Researcher: The target is an ABM domain-containing protein from Sphingomonadales: MIILAGHLKTAPELVEDLAATLRGLVEPTLKEDGCLNYHFAIYDPAAGTVLVFERWRDEAALATHLAQPAVTAVLGGWAERIDVSGVRKFDASNERGFMD

The starting antibody Fv, with heavy (HC) and light (LC) chains each numbered sequentially, is: VH: EVQLVQSGAEVKKPGASVKVSCKASGYDIAFYGTHWVRQAPGQGLEWIGGINLLGGRIIYRRKFQGRVTMTADTSTSTVYMELSSLRSEDTAVYYCARSEWGSFAYWGQGTLVTVSS VL: DVQVTQSPSSLSASVGDRVTITCRSSQSVNRNSGKNSLSWYLHKPGKAPQLLIWEIAFRASGVPDRFSGSGSGTDFTLTISSLQPEDFATYYCMQFDYRIATFGQGTKVEIK

Here is the predicted structure of the unmutated complex.
Amino acid sequence: MIILAGHLKTAPELVEDLAATLRGLVEPTLKEDGCLNYHFAIYDPAAGTVLVFERWRDEAALATHLAQPAVTAVLGGWAERIDVSGVRKFDASNERGFMD
Amino acid sequence: EVQLVQSGAEVKKPGASVKVSCKASGYDIAFYGTHWVRQAPGQGLEWIGGINLLGGRIIYRRKFQGRVTMTADTSTSTVYMELSSLRSEDTAVYYCARSEWGSFAYWGQGTLVTVSS
Amino acid sequence: DVQVTQSPSSLSASVGDRVTITCRSSQSVNRNSGKNSLSWYLHKPGKAPQLLIWEIAFRASGVPDRFSGSGSGTDFTLTISSLQPEDFATYYCMQFDYRIATFGQGTKVEIK
């Protein structure tokens, strides 16, 4: 299982536009094979940050998602206006309830 | 602190090639676009092209398509622009710039390329 | 191809004058569209260009309050409210659709 977690950063003046753009991807992405979670939330508007939480069944599911025309269009349109270095990728196993 | 430091001035003959380097510090070149802009004597600023490793995108202005190649080496934090088949009209100061929030906020010091016989 | 035209090509002004430079883009620029942007630069001989205004109206870090940007659609304006000695330079607008950047031809601001 793959987890993407962390934050995207843009200018404070652009954070609402970034969040609105990312919300447009949520419904179609949740229907993709191997998408388990796909969530974005404005975290610190003064710092221009948006929280990211995604879970993918495997690397292949994530790679297929990143190749989608709608996703490549958003990344291309924001590539010159975004800092993605705060988003980290993890291999995860042994999922269980947090009380287990 | 963000800094872009370019290679030194070059003198070339017509038909040769030139490769200008742009060494970045204070950030990861994999996450920001690097653009090349030149100014020929008595002329305005002219965008040549840009490279953004996020999504593997390299775009050249049509005028330069086929003569320009932009590459990046993340291990040395350096972006390169190579211009081939040089002509006298390619004499210019060449700048690299890093985009931030959709504009060119950080610039290298410029590299004079002189093409003369 | 996007075309970007500045007016005037040059002007003469005195310290303290209000200076207005216009920029017209063949492609509409709209902050709400998220499809492109417009920015303004200052350039002096022997120095790198300097960003003044980004996204039509936002001043870049360290840029004095006398610089302001405005406009919508295809028509944009850079205003210098009170020209200072260090403001004699060439000014460029740039349209950028996040793929291809296009500079205007420049406006040279000279001392009268």

Modeller: All the structures and binding outcomes here are computational estimates, and none has been measured.

Researcher: HC Arg57 rests against target Gly76. Predict the consequence of HC Arg57Ser for target engagement.

Modeller: Probably weaker engagement, so the starting design remains the reference, our best so far. Serine may be too short to reach that helix, though its position is uncertain.

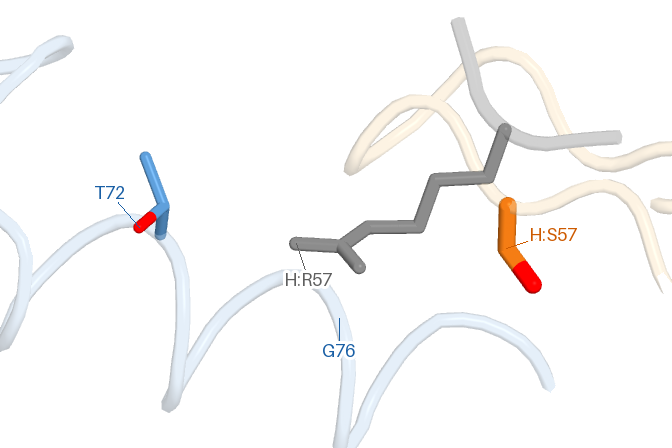
HC Arg57Ser near target Thr72 and Gly76, with the old side chain gray, the new one orange and target residues blue. These views use one predicted model apiece and draw its polar contacts as dashes; the discussion ignores those that don't recur across predictions.

Researcher: HC Asn52 touches target Ala79 and hydrogen-bonds to its backbone and to target Glu80. I'm deciding whether to order HC Asn52Tyr. Does it bind better or worse than the reference?

Modeller: Much worse; predicted binding drops sharply. There is no reliable pose, but a bulky ring probably cannot fit where the small amide makes its bonds.

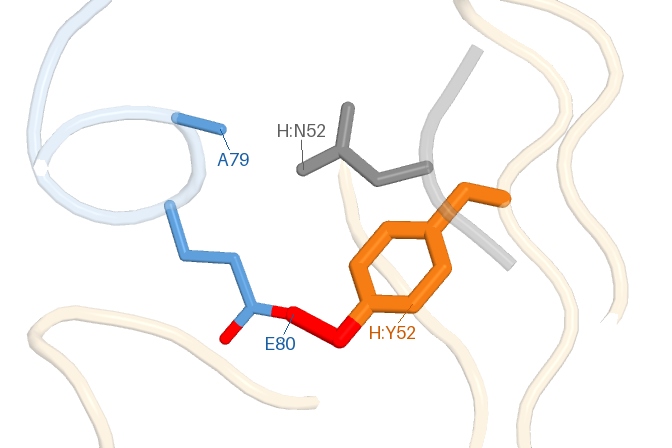
HC Asn52Tyr beside target Ala79 and Glu80.

Researcher: HC Gly55 has no consistent contact with the target. With HC Gly55Phe, would you call the candidate a stronger or weaker binder?

Modeller: Stronger, by prediction, and it becomes the reference. The ring lies against target Leu75 and Ala79, while HC Arg57 stops packing against target Gly76. Covering that nonpolar patch of helix likely outweighs the loss.

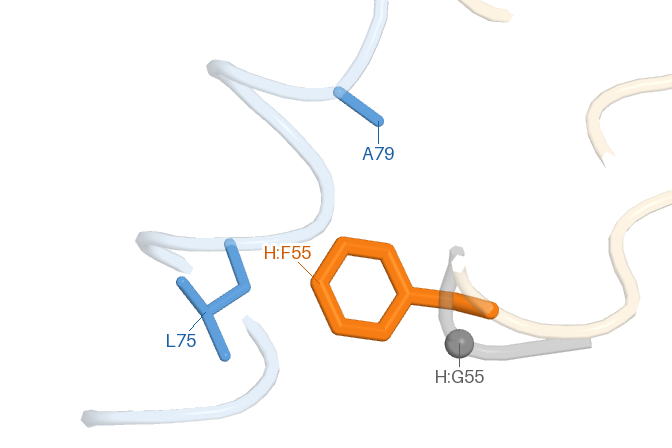
HC Gly55Phe with target Leu75 and Ala79.

Researcher: HC Tyr32 touches and hydrogen-bonds to target Asp83, and LC Asn32 grazes target Asp17. Which better describes HC Tyr32Arg with LC Asn32Gly: a stronger binder or a weaker one?

Modeller: A stronger predicted binder, so both substitutions join the reference. HC Arg32 forms a salt bridge with target Asp83, while LC Gly32 still only brushes target Asp17. HC Trp101 now reaches Asp83 too, and HC Arg57 regains target Gly76. Charge pairing plausibly helps, but neither substitution can be credited alone.

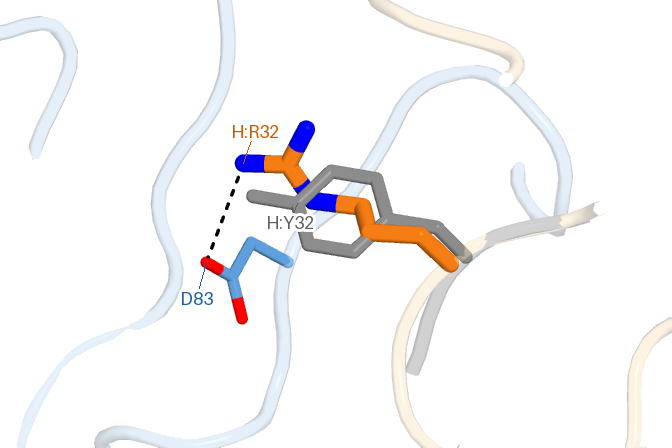
HC Tyr32Arg beside target Asp83.

Researcher: HC Trp101, in CDR-H3, lies across target Lys9, Thr10, Ala11, Arg81, Ile82 and Asp83, with a backbone hydrogen bond to Glu80. Briefly, what is the expected effect of HC Trp101Phe?

Modeller: It is expected to diminish binding greatly. Phenylalanine keeps only target Thr10, Ala11 and Arg81, and HC Leu54 replaces HC Phe55 against target Ala79. The smaller ring probably spans these two target segments less well than the indole.

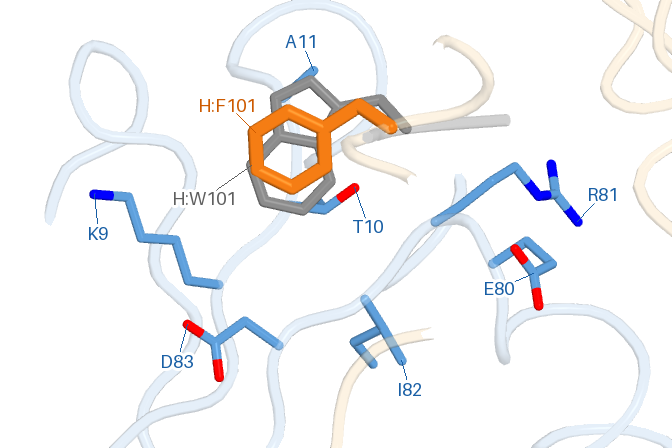
HC Trp101Phe with target Lys9 to Ala11 and Glu80 to Asp83.

Researcher: LC Phe96 sits against target Glu80. How does LC Phe96Lys look for binding?

Modeller: Very poor; modelled binding deteriorates badly. Lysine keeps the contact and forms a salt bridge with target Glu80, LC Glu55 pairs with target Arg81, and LC Tyr98 reaches target Gly76. However, HC Asn52 loses its bond to target Ala79, and HC Arg57 and Trp101 lose some packing. The salt bridges may not repay the cost of burying a charge and disturbing its neighbours.

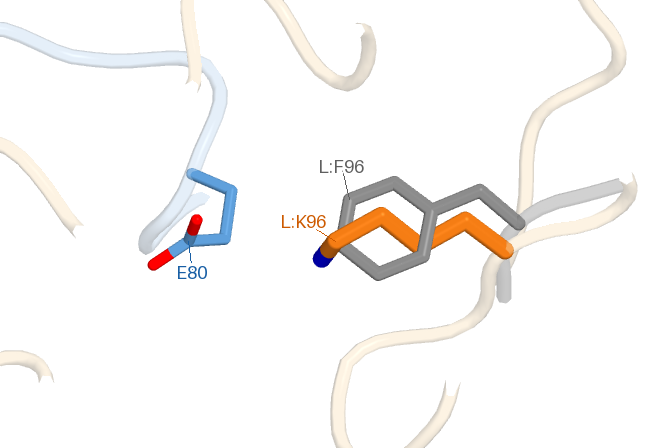
LC Phe96Lys beside target Glu80.

Researcher: HC Asn52 bonds to target Glu80 and the Ala79 backbone. Predict the consequence of HC Asn52Lys for engagement.

Modeller: Probably weaker engagement. Lysine keeps the backbone bond but loses target Glu80, despite their opposite charges. This suggests that the donor's length and geometry matter more than charge here.

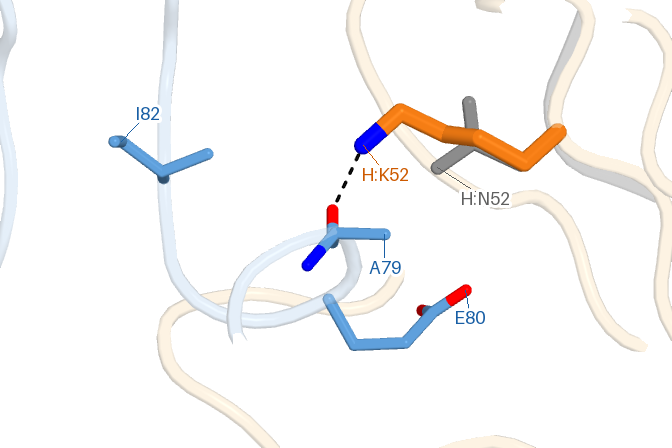
HC Asn52Lys with target Ala79, Glu80 and Ile82.

Researcher: HC Leu54 touches target Val84, and HC Trp101 spans the segments around target Thr10 and Arg81. Would a candidate with HC Leu54Asn and HC Trp101Leu bind better or worse?

Modeller: Far worse; expected binding drops steeply. Neither new residue can be placed with confidence. Losing the broad indole is a likely cause, though the asparagine may contribute.

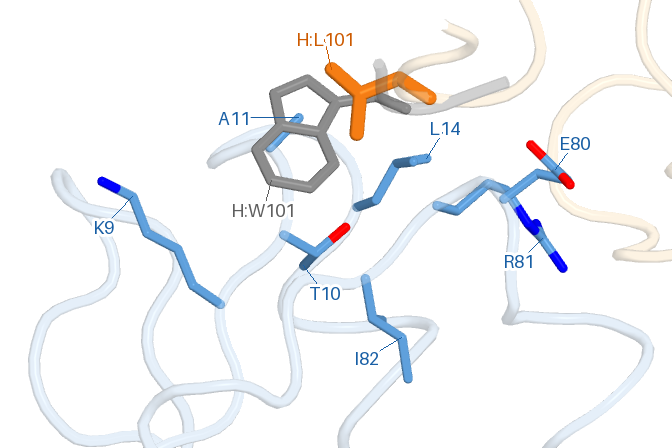
HC Trp101Leu with target Lys9 to Ala11, Leu14 and Glu80 to Ile82.

Researcher: LC Trp54, in the framework, contacts target Ala11, Glu13 and Leu14, while LC Tyr98 lies against target Glu80 and Arg81. Would LC Trp54Tyr with LC Tyr98Asp make a stronger or weaker binder?

Modeller: Weaker, as modelled. LC Tyr54 keeps target Ala11 and hydrogen-bonds to Glu13, but loses Leu14. LC Asp98 touches target Glu80 and bonds to its backbone, and both it and LC Glu55 form salt bridges with target Arg81. The polar gains apparently cannot replace the aromatic packing, though each substitution's share is unclear.

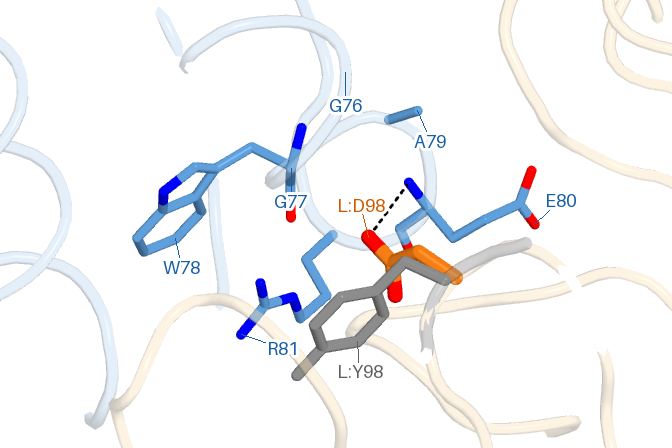
LC Tyr98Asp beside target Gly76 to Arg81.

Researcher: HC Gly33 skims target Glu80, and HC Asn52 bonds to target Ala79 and Glu80. Which describes HC Gly33Lys with HC Asn52Trp: stronger than the reference, or weaker?

Modeller: A much weaker predicted binder. Lysine forms a salt bridge with target Glu80, but tryptophan rests on Ala79 without asparagine's hydrogen bonds. HC Leu54, Phe55 and Arg57 also lose contacts, so the added bulk probably displaces CDR-H2.

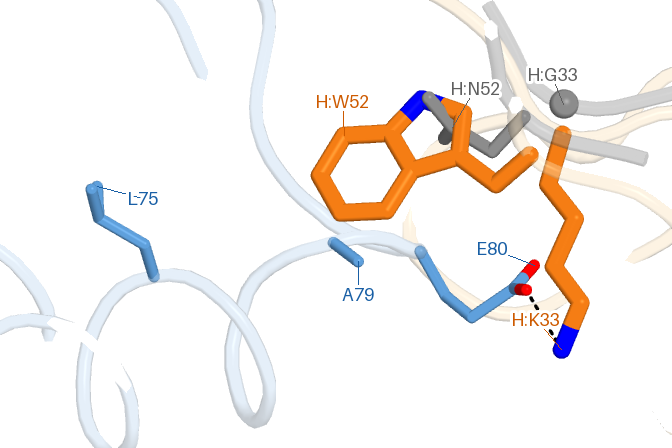
HC Asn52Trp and HC Gly33Lys with target Leu75, Ala79 and Glu80.

Researcher: HC Trp101 and LC Trp54 cover neighbouring patches that share target Ala11. For my report, what is the expected effect of HC Trp101Phe with LC Trp54Tyr?

Modeller: They are expected to diminish binding severely. Phenylalanine keeps the backbone bond but loses target Ile82 and Asp83. Tyrosine gains a hydrogen bond to target Glu13 but loses Leu14. The smaller rings likely cover too little surface, and HC Trp101Phe is already very costly alone.

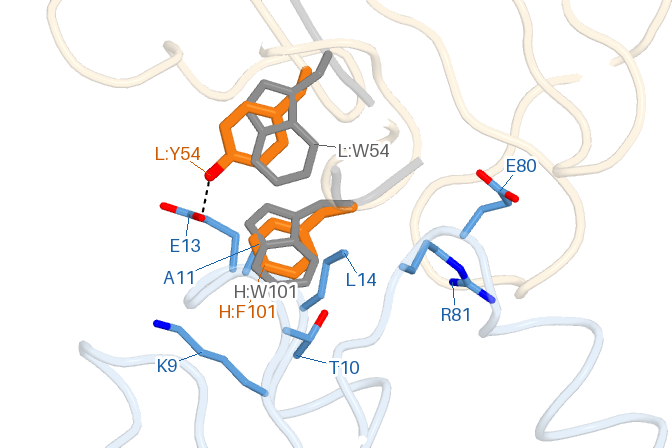
HC Trp101Phe and LC Trp54Tyr with target Lys9 to Ala11, Glu13, Leu14, Glu80 and Arg81.

Researcher: How does HC Trp101Asn look, replacing the ring between target Lys9 to Ala11 and Arg81 to Asp83?

Modeller: Very poor; predicted binding deteriorates markedly. Asparagine keeps the backbone bond to target Glu80, adds a bond to the Ala11 backbone, and touches Ala11 and Leu14, while HC Ser99 settles against Glu80. The rest of the indole's packing disappears, which a small amide presumably cannot make up for.

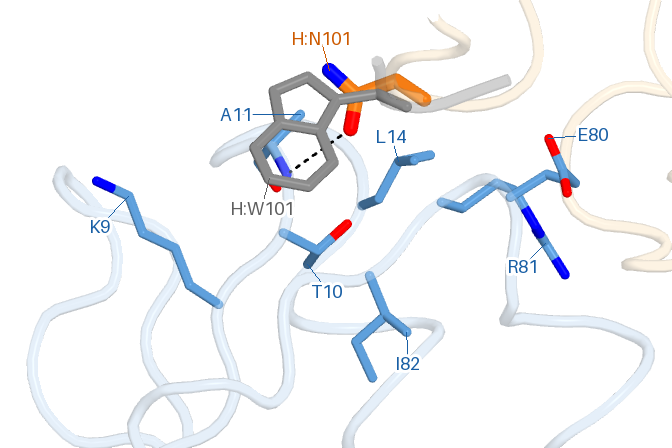
HC Trp101Asn with target Lys9 to Ala11, Leu14 and Glu80 to Ile82.

Researcher: HC Leu54 meets target Val84, and HC Trp101 bridges those same segments. Predict the consequence of HC Leu54Phe with HC Trp101Ser.

Modeller: Probably weaker engagement. Phenylalanine still meets target Val84, but serine retains only the backbone bond to Glu80, so lost packing is the likely cause. The contacts don't explain why this drop is milder than with the other HC Trp101 replacements.

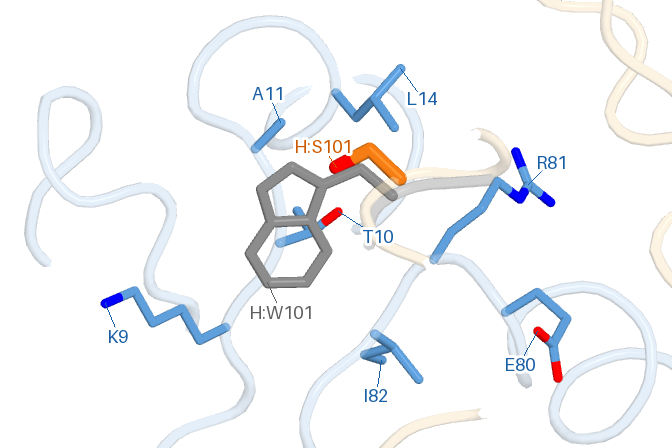
HC Trp101Ser with target Lys9 to Ala11, Leu14 and Glu80 to Ile82.

Researcher: HC Phe55 covers target Leu75 and Ala79, and HC Ser99 bonds to the backbone and side chain of target Glu80. If I order HC Phe55Ile with HC Ser99Lys, should I expect better or worse binding?

Modeller: Much worse; computed binding drops heavily. Isoleucine keeps the ring's partners, but lysine touches target Glu80 without serine's hydrogen bonds. LC Tyr98 shifts from target Glu80 and Arg81 to Gly77, and LC Glu55 pairs with target Arg81. I suspect crowding by lysine, although its effect isn't isolated.

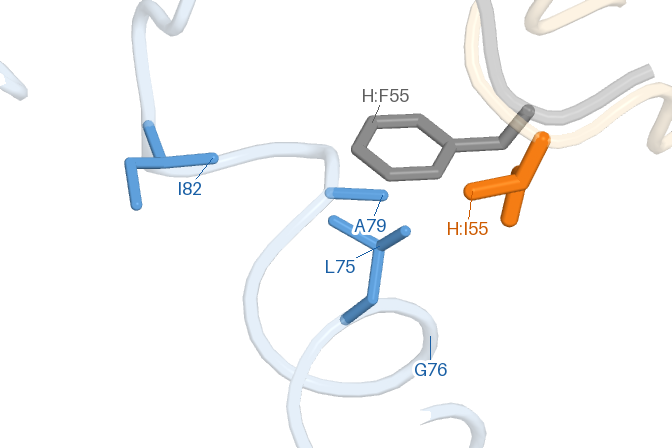
HC Phe55Ile with target Leu75, Gly76, Ala79 and Ile82.

Researcher: HC Gly102 bonds backbone to backbone with target Glu80. Would you call HC Gly102Tyr stronger or weaker?

Modeller: Far weaker, by prediction. The tyrosine has no dependable placement, so I can only infer that this position lacks room for a ring or needs glycine's backbone flexibility.

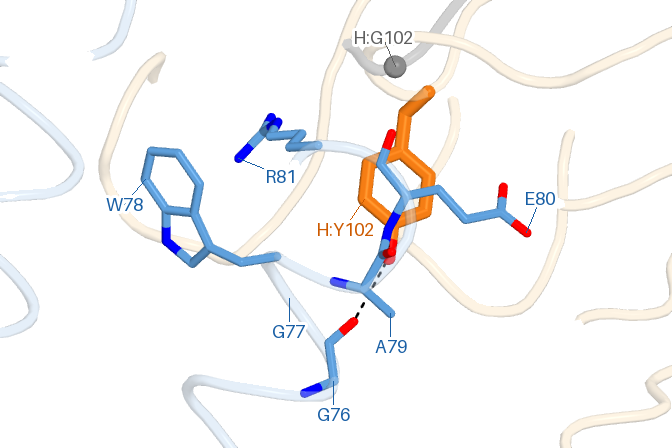
HC Gly102Tyr beside target Gly76 to Arg81.

Researcher: HC Leu54 leans on target Val84. Which better describes HC Leu54Ala: a stronger binder than the reference, or a weaker one?

Modeller: A stronger predicted binder, and the new reference. Alanine hardly reaches target Val84, but HC Phe55 now packs there, and HC Arg57 shifts its packing from target Gly76 to Ala79. Trimming the side chain may let the neighbouring ring settle closer.

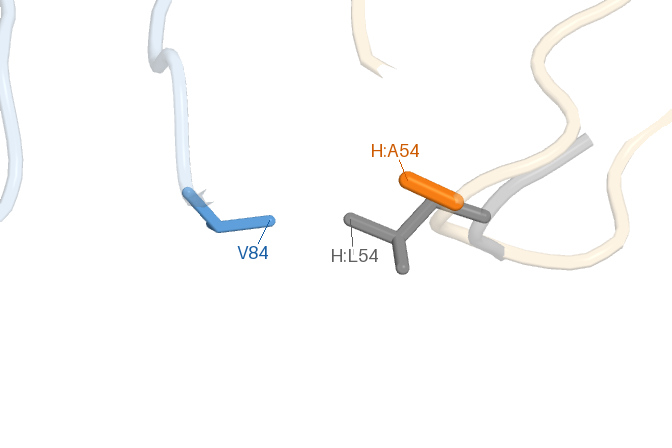
HC Leu54Ala beside target Val84.

Researcher: Which candidate is best overall?

Modeller: The one carrying HC Tyr32Arg, HC Leu54Ala, HC Gly55Phe and LC Asn32Gly, predicted to bind far better than the start. Its sequence is: VH: EVQLVQSGAEVKKPGASVKVSCKASGYDIAFRGTHWVRQAPGQGLEWIGGINLAFGRIIYRRKFQGRVTMTADTSTSTVYMELSSLRSEDTAVYYCARSEWGSFAYWGQGTLVTVSS VL: DVQVTQSPSSLSASVGDRVTITCRSSQSVNRGSGKNSLSWYLHKPGKAPQLLIWEIAFRASGVPDRFSGSGSGTDFTLTISSLQPEDFATYYCMQFDYRIATFGQGTKVEIK

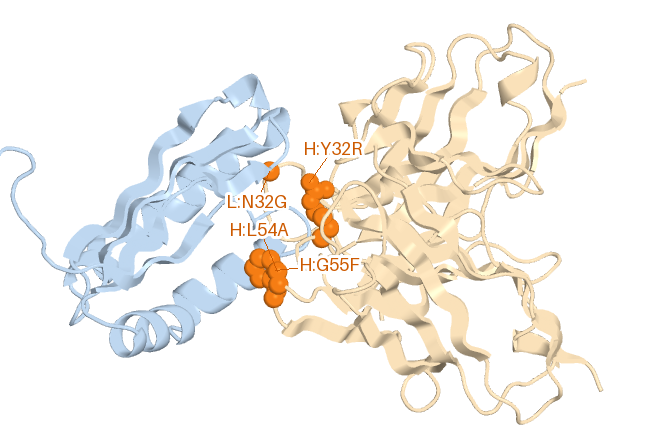
The whole final complex, with the target pale blue, the binder pale orange and side chains that differ from the start as orange spheres.

Researcher: What does this target want from a binder?

Modeller: The predictions favor broad aromatic packing around a closely held target Glu80. Tryptophan at HC 101 spans two target segments, and phenylalanine at HC 55 covers target Leu75, Ala79, Ile82 and Val84, with a small alanine beside it at HC 54. LC Phe96 is favored over lysine, and LC Trp54 and Tyr98 look worth keeping, on evidence from paired substitutions.

Target Glu80 appears best served by compact hydrogen-bonding partners: HC His35, Asn52, Ser99 and the backbone of HC Gly102. Arginine at HC 32 seems to suit target Asp83, though it too comes from a paired change. The predictions argue against shrinking HC Trp101, putting rings at HC 52 or 102, and placing lysine around target Glu80, even where it forms a salt bridge.